Researcher: The target is an anti-sigma factor antagonist from Dactylosporangium.

Target sequence: MNSDRRSGSGLTITAAAGPGGVVLVASGALDYHSSEHFAAAVNEAFADGAAELVAELSALSYCDSSGVAALVRAHKQAMREGRRFVVRNPDTTLSRVLALTGLDSVLTIEH

Starting binder: DEEDEELAELLERLKSAVYRYFKNGDISEEEFKELMRELIEEAIKKLRRKKPSEEIIRLLRQIFGVYFELIRVIND

Modeller: All structures and outcomes here are computed predictions, untested by experiment.

Researcher: The first trial is L59F, in binder helix 3, where leucine has no lasting target contact. Is the variant predicted to be a stronger binder or a weaker one?

Modeller: A weaker one, so the start remains the incumbent. F59 reaches target R96 and L100, and binder I63 meets target V97, but binder F22 loses its backbone hydrogen bond to target H75. The ring may shift how this particular design sits.

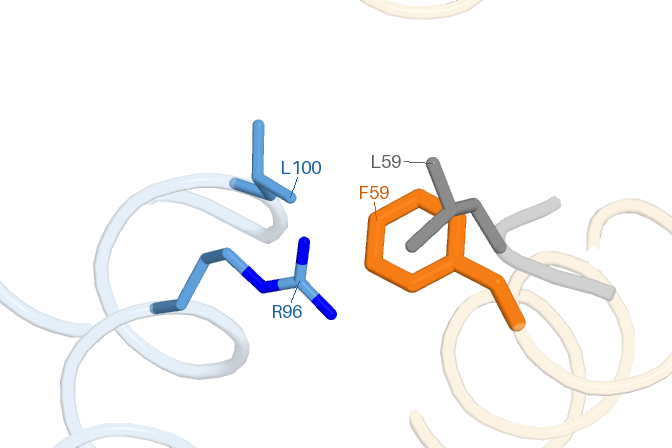
L59F beside target R96 and L100, with the old side chain gray, the new one orange and target residues blue. Dashes in these pictures mark polar contacts in a single prediction; the description keeps to bonds found in a majority of the models.

Researcher: Binder K15, in helix 1, touches target T101 and G102. In helix 3, E69 meets target S65, S66 and A69, and L70 meets target V72 and L103. Could K15A, E69W and L70F tighten the hold?

Modeller: No, the predicted hold is far looser. No reliable binding arrangement emerges, so contacts cannot tell us which replacement is responsible.

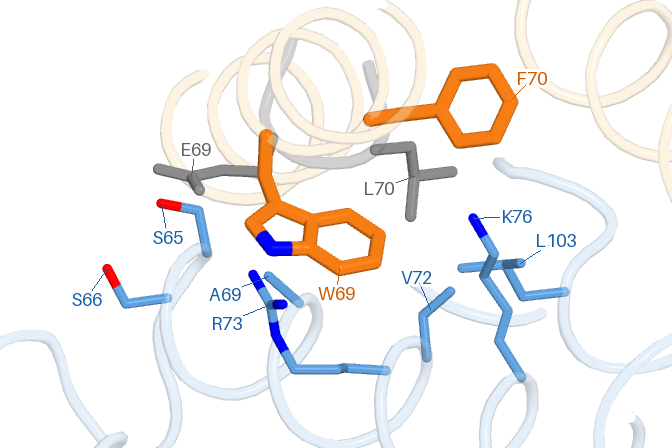
E69W and L70F with target S65, S66, A69, V72 and L103.

Researcher: Binder Y21, in helix 1, grazes target K76, while I63 rests on target L100 and T101, and L70 on target V72 and L103. Do Y21Q, I63V and L70Q improve the binder?

Modeller: It appears not; predicted binding worsens greatly, and the placement is uncertain. Polar Q70 may suit the leucine's hydrophobic patch poorly, though its effect isn't isolated.

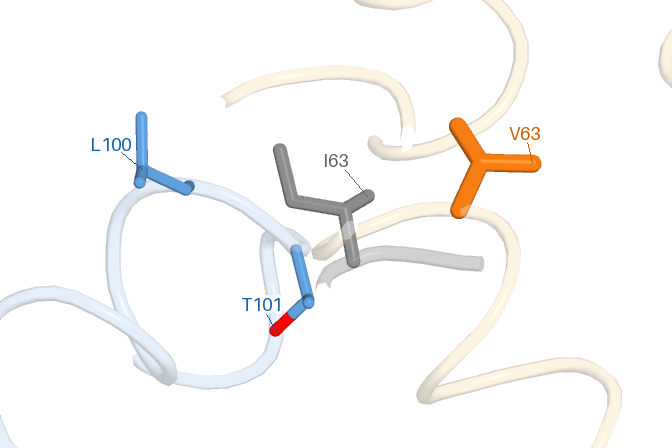
I63V laid onto the earlier design's pose, beside target L100 and T101.

Researcher: Binder Y19, in helix 1, lies against target S105. Does Y19I make a stronger binder or a weaker one?

Modeller: A stronger one in the prediction, and it becomes the incumbent. I19 touches target G102 as well as S105. Binder K15 gains a hydrogen bond to target A99's backbone, and binder F22 and V73 reach target K76, although hydrogen bonds to target H75 and T101 disappear. The smaller side chain may let the helix settle better.

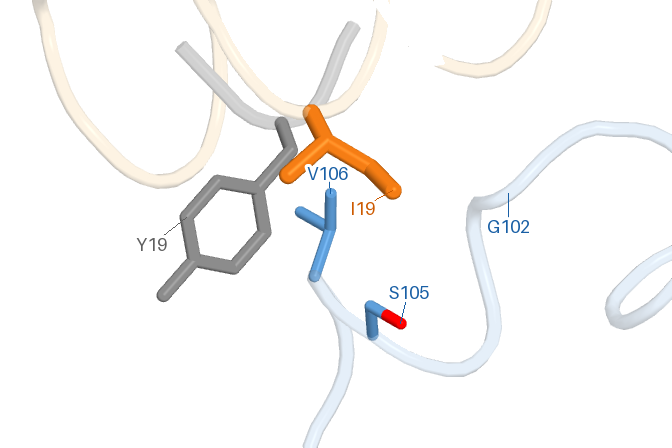
Y19I with target G102, S105 and V106.

Researcher: In binder helix 3, Q62 brushes target V97, I63 touches target L100 and T101, and Y67 also touches T101. Could Q62L, I63V and Y67F tighten the hold?

Modeller: Yes, the modelled hold is tighter, and all three carry forward. L62 nestles against target D64, S65 and V97, V63 keeps L100, and F67 keeps T101. Binder L59 also gains target R96. Leucine's added nonpolar packing is a plausible reason, but the credit belongs to the set.

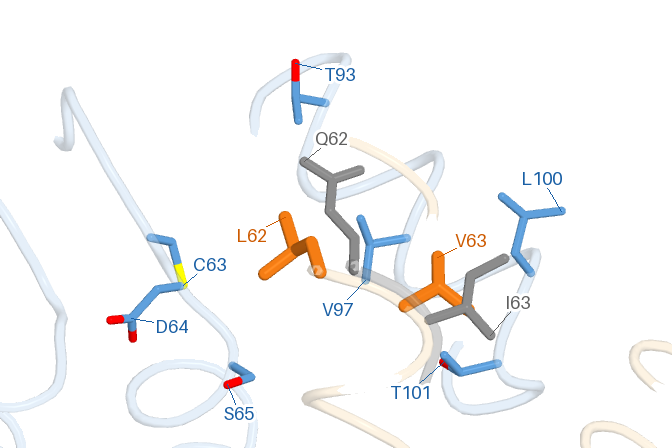
Q62L and I63V with target D64, S65, V97, L100 and T101.

Researcher: Binder K23, in helix 1, touches target S105. In helix 3, L59 touches target R96 and L100, and V73 target A69, R73 and K76. Do K23A, L59F and V73I improve the incumbent?

Modeller: It appears not; predicted binding hardly changes. F59 adds target V97 and I73 adds target V72, but A23 only skims the surface, and binder V18, F22 and V63 lose contacts. Gains and losses may cancel.

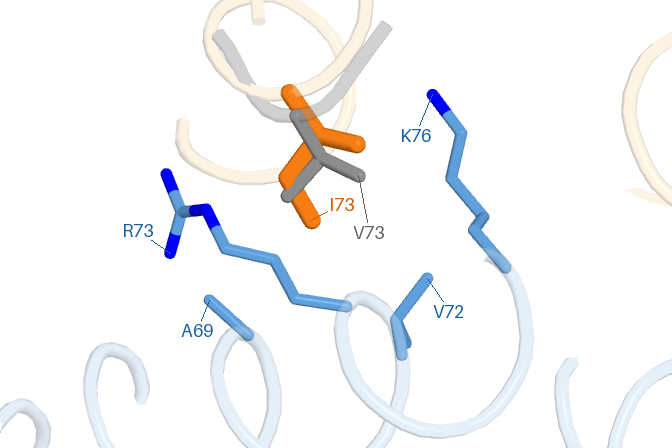
V73I with target A69, V72, R73 and K76.

Researcher: Binder K15 bonds to target A99's backbone, E69 touches target S65 and A69, and I74, in helix 3, grazes target K76. With K15I, E69V and I74R, is the binder stronger or weaker?

Modeller: Far weaker by prediction, with no dependable placement. Isoleucine cannot make lysine's side-chain hydrogen bond, and R74 might repel target K76, but both explanations are conjecture.

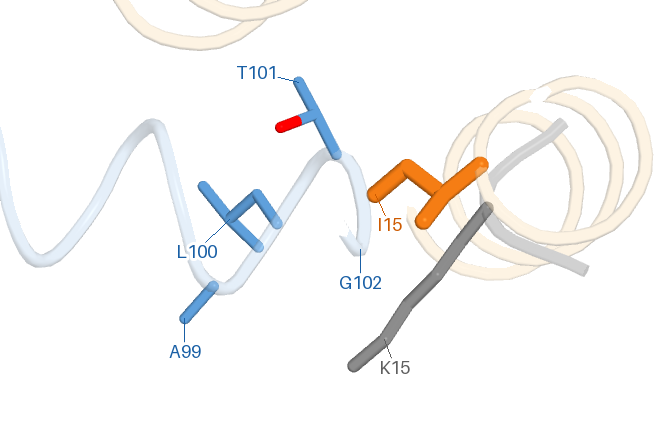
K15I laid onto the earlier design's pose, beside target A99, L100, T101 and G102.

Researcher: Could K15W, K23N and F67Y tighten the hold? K15 supplies that bond to target A99, while K23 touches target S105 and F67 target T101.

Modeller: No, a much looser hold is predicted. N23 and Y67 form hydrogen bonds to the target backbone at S105 and L100, respectively. W15 still touches target T101 and G102 but loses the A99 bond, and binder I19 and D76 lose packing. The new bonds apparently cannot compensate.

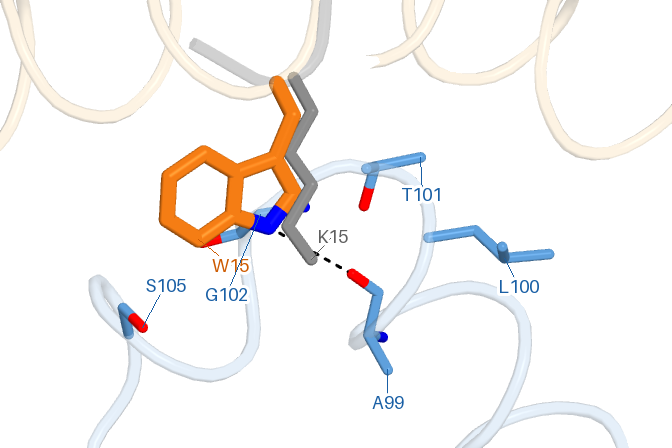
K15W with target A99, T101, G102 and S105.

Researcher: Is the binder improved by F67I alone, replacing the ring against target T101?

Modeller: It appears not; computed binding worsens sharply. I67 makes no stable contact, binder V73 loses its backbone hydrogen bond to target K76, and binder D76 its packing on target R73. Isoleucine, shorter and branched near the backbone, probably cannot fill the ring's space.

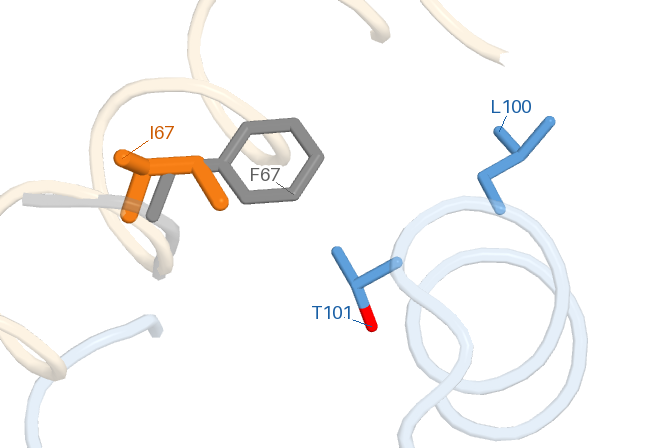
F67I with target L100 and T101.

Researcher: In binder helix 1, V18 touches target L103 and R20 has no regular partner. Binder V73 meets target A69, R73 and K76. Do V18T, R20K and V73I make a stronger binder or a weaker one?

Modeller: Neither; it is predicted to bind about equally, so the incumbent stays. T18 keeps L103 and hydrogen-bonds to target T101's backbone, K20 remains unengaged, and I73 adds target V72. Threonine's bond may only repay the cost of burying its hydroxyl.

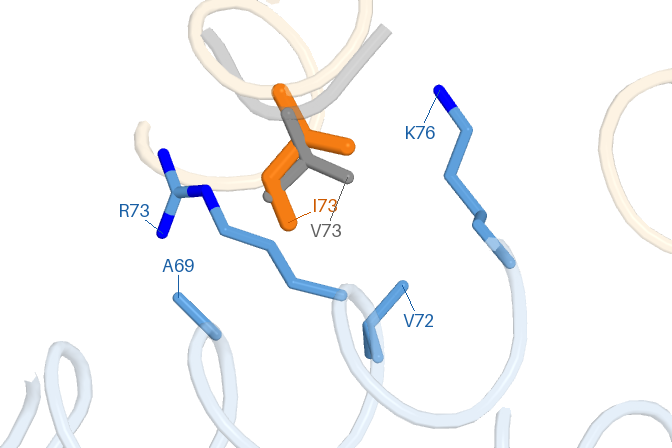
V73I beside target A69, V72, R73 and K76.

Researcher: Binder I19 touches target G102 and S105, V73 touches target A69, R73 and K76, and I74 brushes that K76. Could I19G, V73W and I74E tighten the hold?

Modeller: No, the expected hold is far looser. None of the new residues keeps a steady contact, and binder K15 loses its bond to target A99, although binder E55 gains a salt bridge with target R96. Removing one side chain while enlarging another may tip the binder out of position.

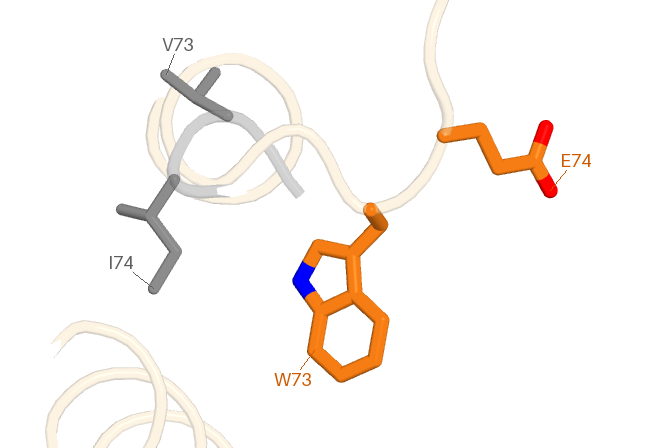
V73W and I74E, with the old binder laid onto the new pose and no target residue near enough to draw.

Researcher: Do L59K, F67M and V73I improve the binder? L59 lies on target R96 and L100, F67 on target T101, and V73 on target A69, R73 and K76.

Modeller: It appears not; predicted binding is much the same. K59 keeps L100 but brings positive charge near R96, M67 retains T101, and I73 adds target V72. Binder L62, L70 and D76 lose some packing. Flexible, nonpolar methionine seems able to stand in for the ring in this combination.

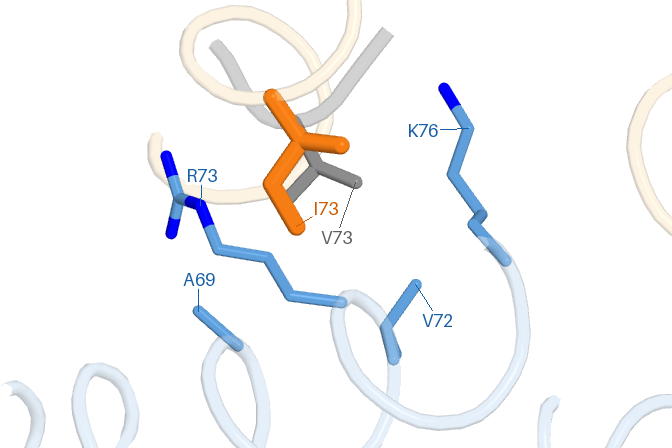
V73I among target A69, V72, R73 and K76.

Researcher: Binder V18 touches target L103, E69 touches target S65 and A69, and R72, in helix 3, grazes target R73. Is the V18I, E69W and R72K variant stronger or weaker?

Modeller: Much weaker, as modelled. I18 adds target T101, and W69 adds target Y32 and a hydrogen bond to target S66. K72 has no steady partner, and binder D76 loses packing on target R73. These contacts don't explain so large a drop.

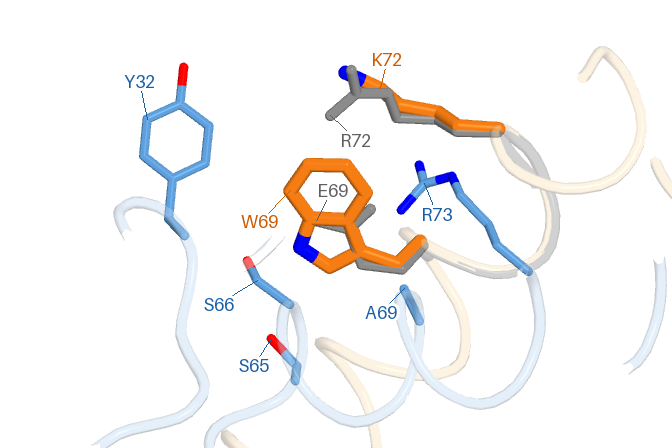
E69W and R72K with target Y32, S65, S66, A69 and R73.

Researcher: D76, in the binder's terminal loop, rests against target R73 and forms a salt bridge with it. Could D76E tighten the hold?

Modeller: No, the predicted hold stays similar. E76 preserves both interactions, suggesting that the chain end accommodates either length of acidic side chain.

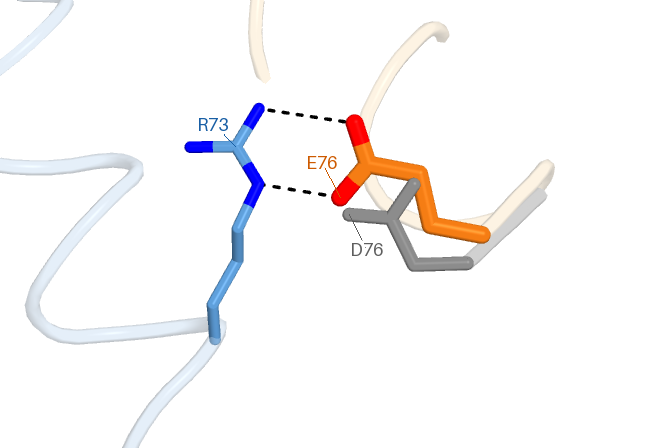
D76E with target R73.

Researcher: Is the incumbent improved by D76E together with S16Q and K23A? D76 pairs with target R73, S16 in helix 1 has no consistent contact, and K23 touches target S105.

Modeller: It appears not; little changes in predicted binding. The salt bridge persists, Q16 stays unengaged, and A23 only brushes target S105 and V106. The lysine at 23 probably contributes little.

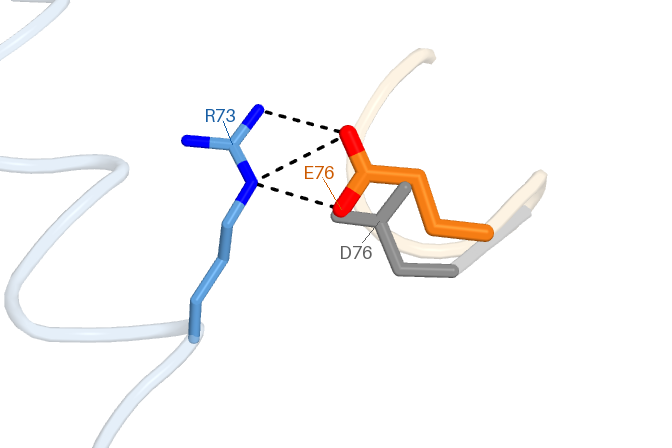
D76E beside target R73.

Researcher: Binder K15 touches target T101 and G102 and bonds to the A99 backbone. Does K15T alone give a stronger binder or a weaker one?

Modeller: A weaker one is predicted. T15 keeps the packing but loses the hydrogen bond, while binder V63 gains target T101 and binder L59 loses target R96. Threonine is probably too short to reach the backbone oxygen available to lysine.

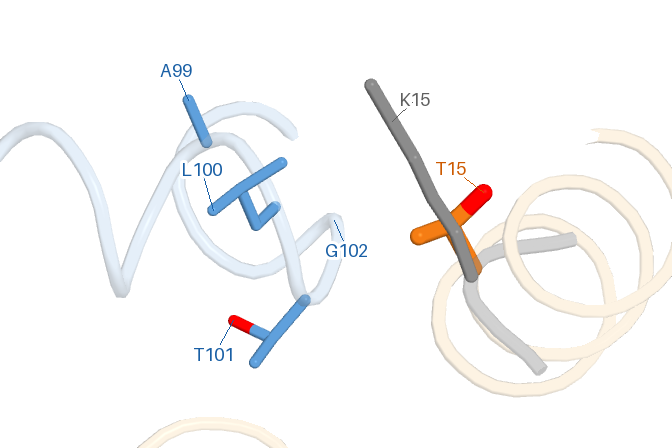
K15T with target A99, L100, T101 and G102.

Researcher: Could L59F tighten the hold of the present incumbent, where L59 touches target R96 and L100?

Modeller: No, the computed hold stays similar. F59 adds target V97 while binder V63 loses target L100, perhaps an even trade. The same replacement set the starting design back, so its effect seems to depend on the surrounding residues.

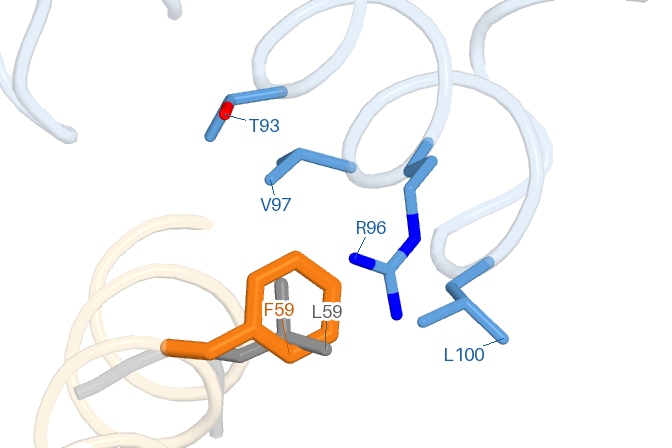
L59F with target T93, R96, V97 and L100.

Researcher: Is the binder improved by F67R, at the contact with target T101?

Modeller: It appears not; predicted binding is far worse. R67 finds no steady partner, hydrogen bonds to target A99 and K76 vanish, and binder R72 approaches the like-charged target R73. A charge probably fits poorly where the nonpolar ring sat.

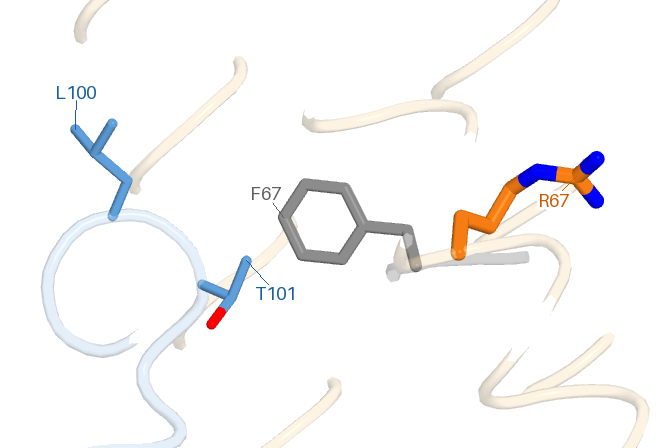
F67R with target L100 and T101.

Researcher: Binder K23 touches target S105, V66 in helix 3 touches target S65, V68 and T101, and L70 touches target V72 and L103. Do K23H, V66I and L70M make a stronger binder or a weaker one?

Modeller: A weaker one, by prediction. H23 keeps S105, I66 adds target V97 and M70 adds target A69, but binder F22 loses target V72. Bulkier or longer central side chains may push helix 1 away, though no replacement is isolated.

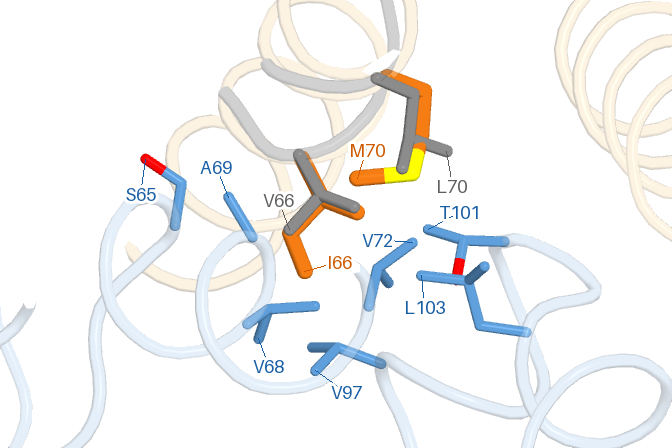
V66I and L70M with target S65, V68, A69, V72, V97, T101 and L103.

Researcher: Which design is best overall?

Modeller: The incumbent carrying Y19I, Q62L, I63V and Y67F. It is predicted to bind better than the start, with a confidently modelled interface.

Final sequence: DEEDEELAELLERLKSAVIRYFKNGDISEEEFKELMRELIEEAIKKLRRKKPSEEIIRLLRLVFGVFFELIRVIND

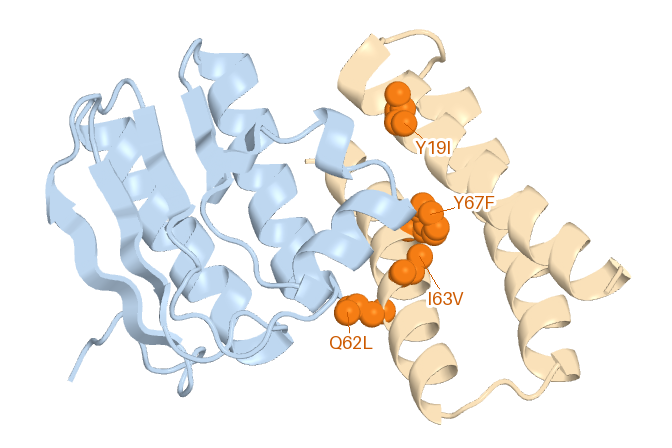
The final complex, with the target pale blue, the binder pale orange and side chains that differ from the start as orange spheres.

Researcher: What does this target want from a binder?

Modeller: The predictions favor closely fitting nonpolar side chains over target V68, V72, V97, L100, T101 and L103. Binder helix 3 supplies L62, V63, V66, F67, L70 and V73. Position 67 seems to need nonpolar reach: phenylalanine serves, as does methionine in one combination, while isoleucine and arginine fare badly. Helix 1 adds V18 and F22, with isoleucine preferred to tyrosine at 19.

Around that core, the predictions favor lysine at binder position 15, long enough to hydrogen-bond to target A99's backbone. Either acidic residue at binder position 76 pairs with target R73, and binder positions 23 and 59 look fairly tolerant in the final design.

They argue against shortening binder K15, and suggest keeping binder V66, E69 and L70 and avoiding glycine at 19 or tryptophan at 73, although the evidence for those five positions comes from combined replacements. Extra bulk often adds contacts here without improving predicted binding.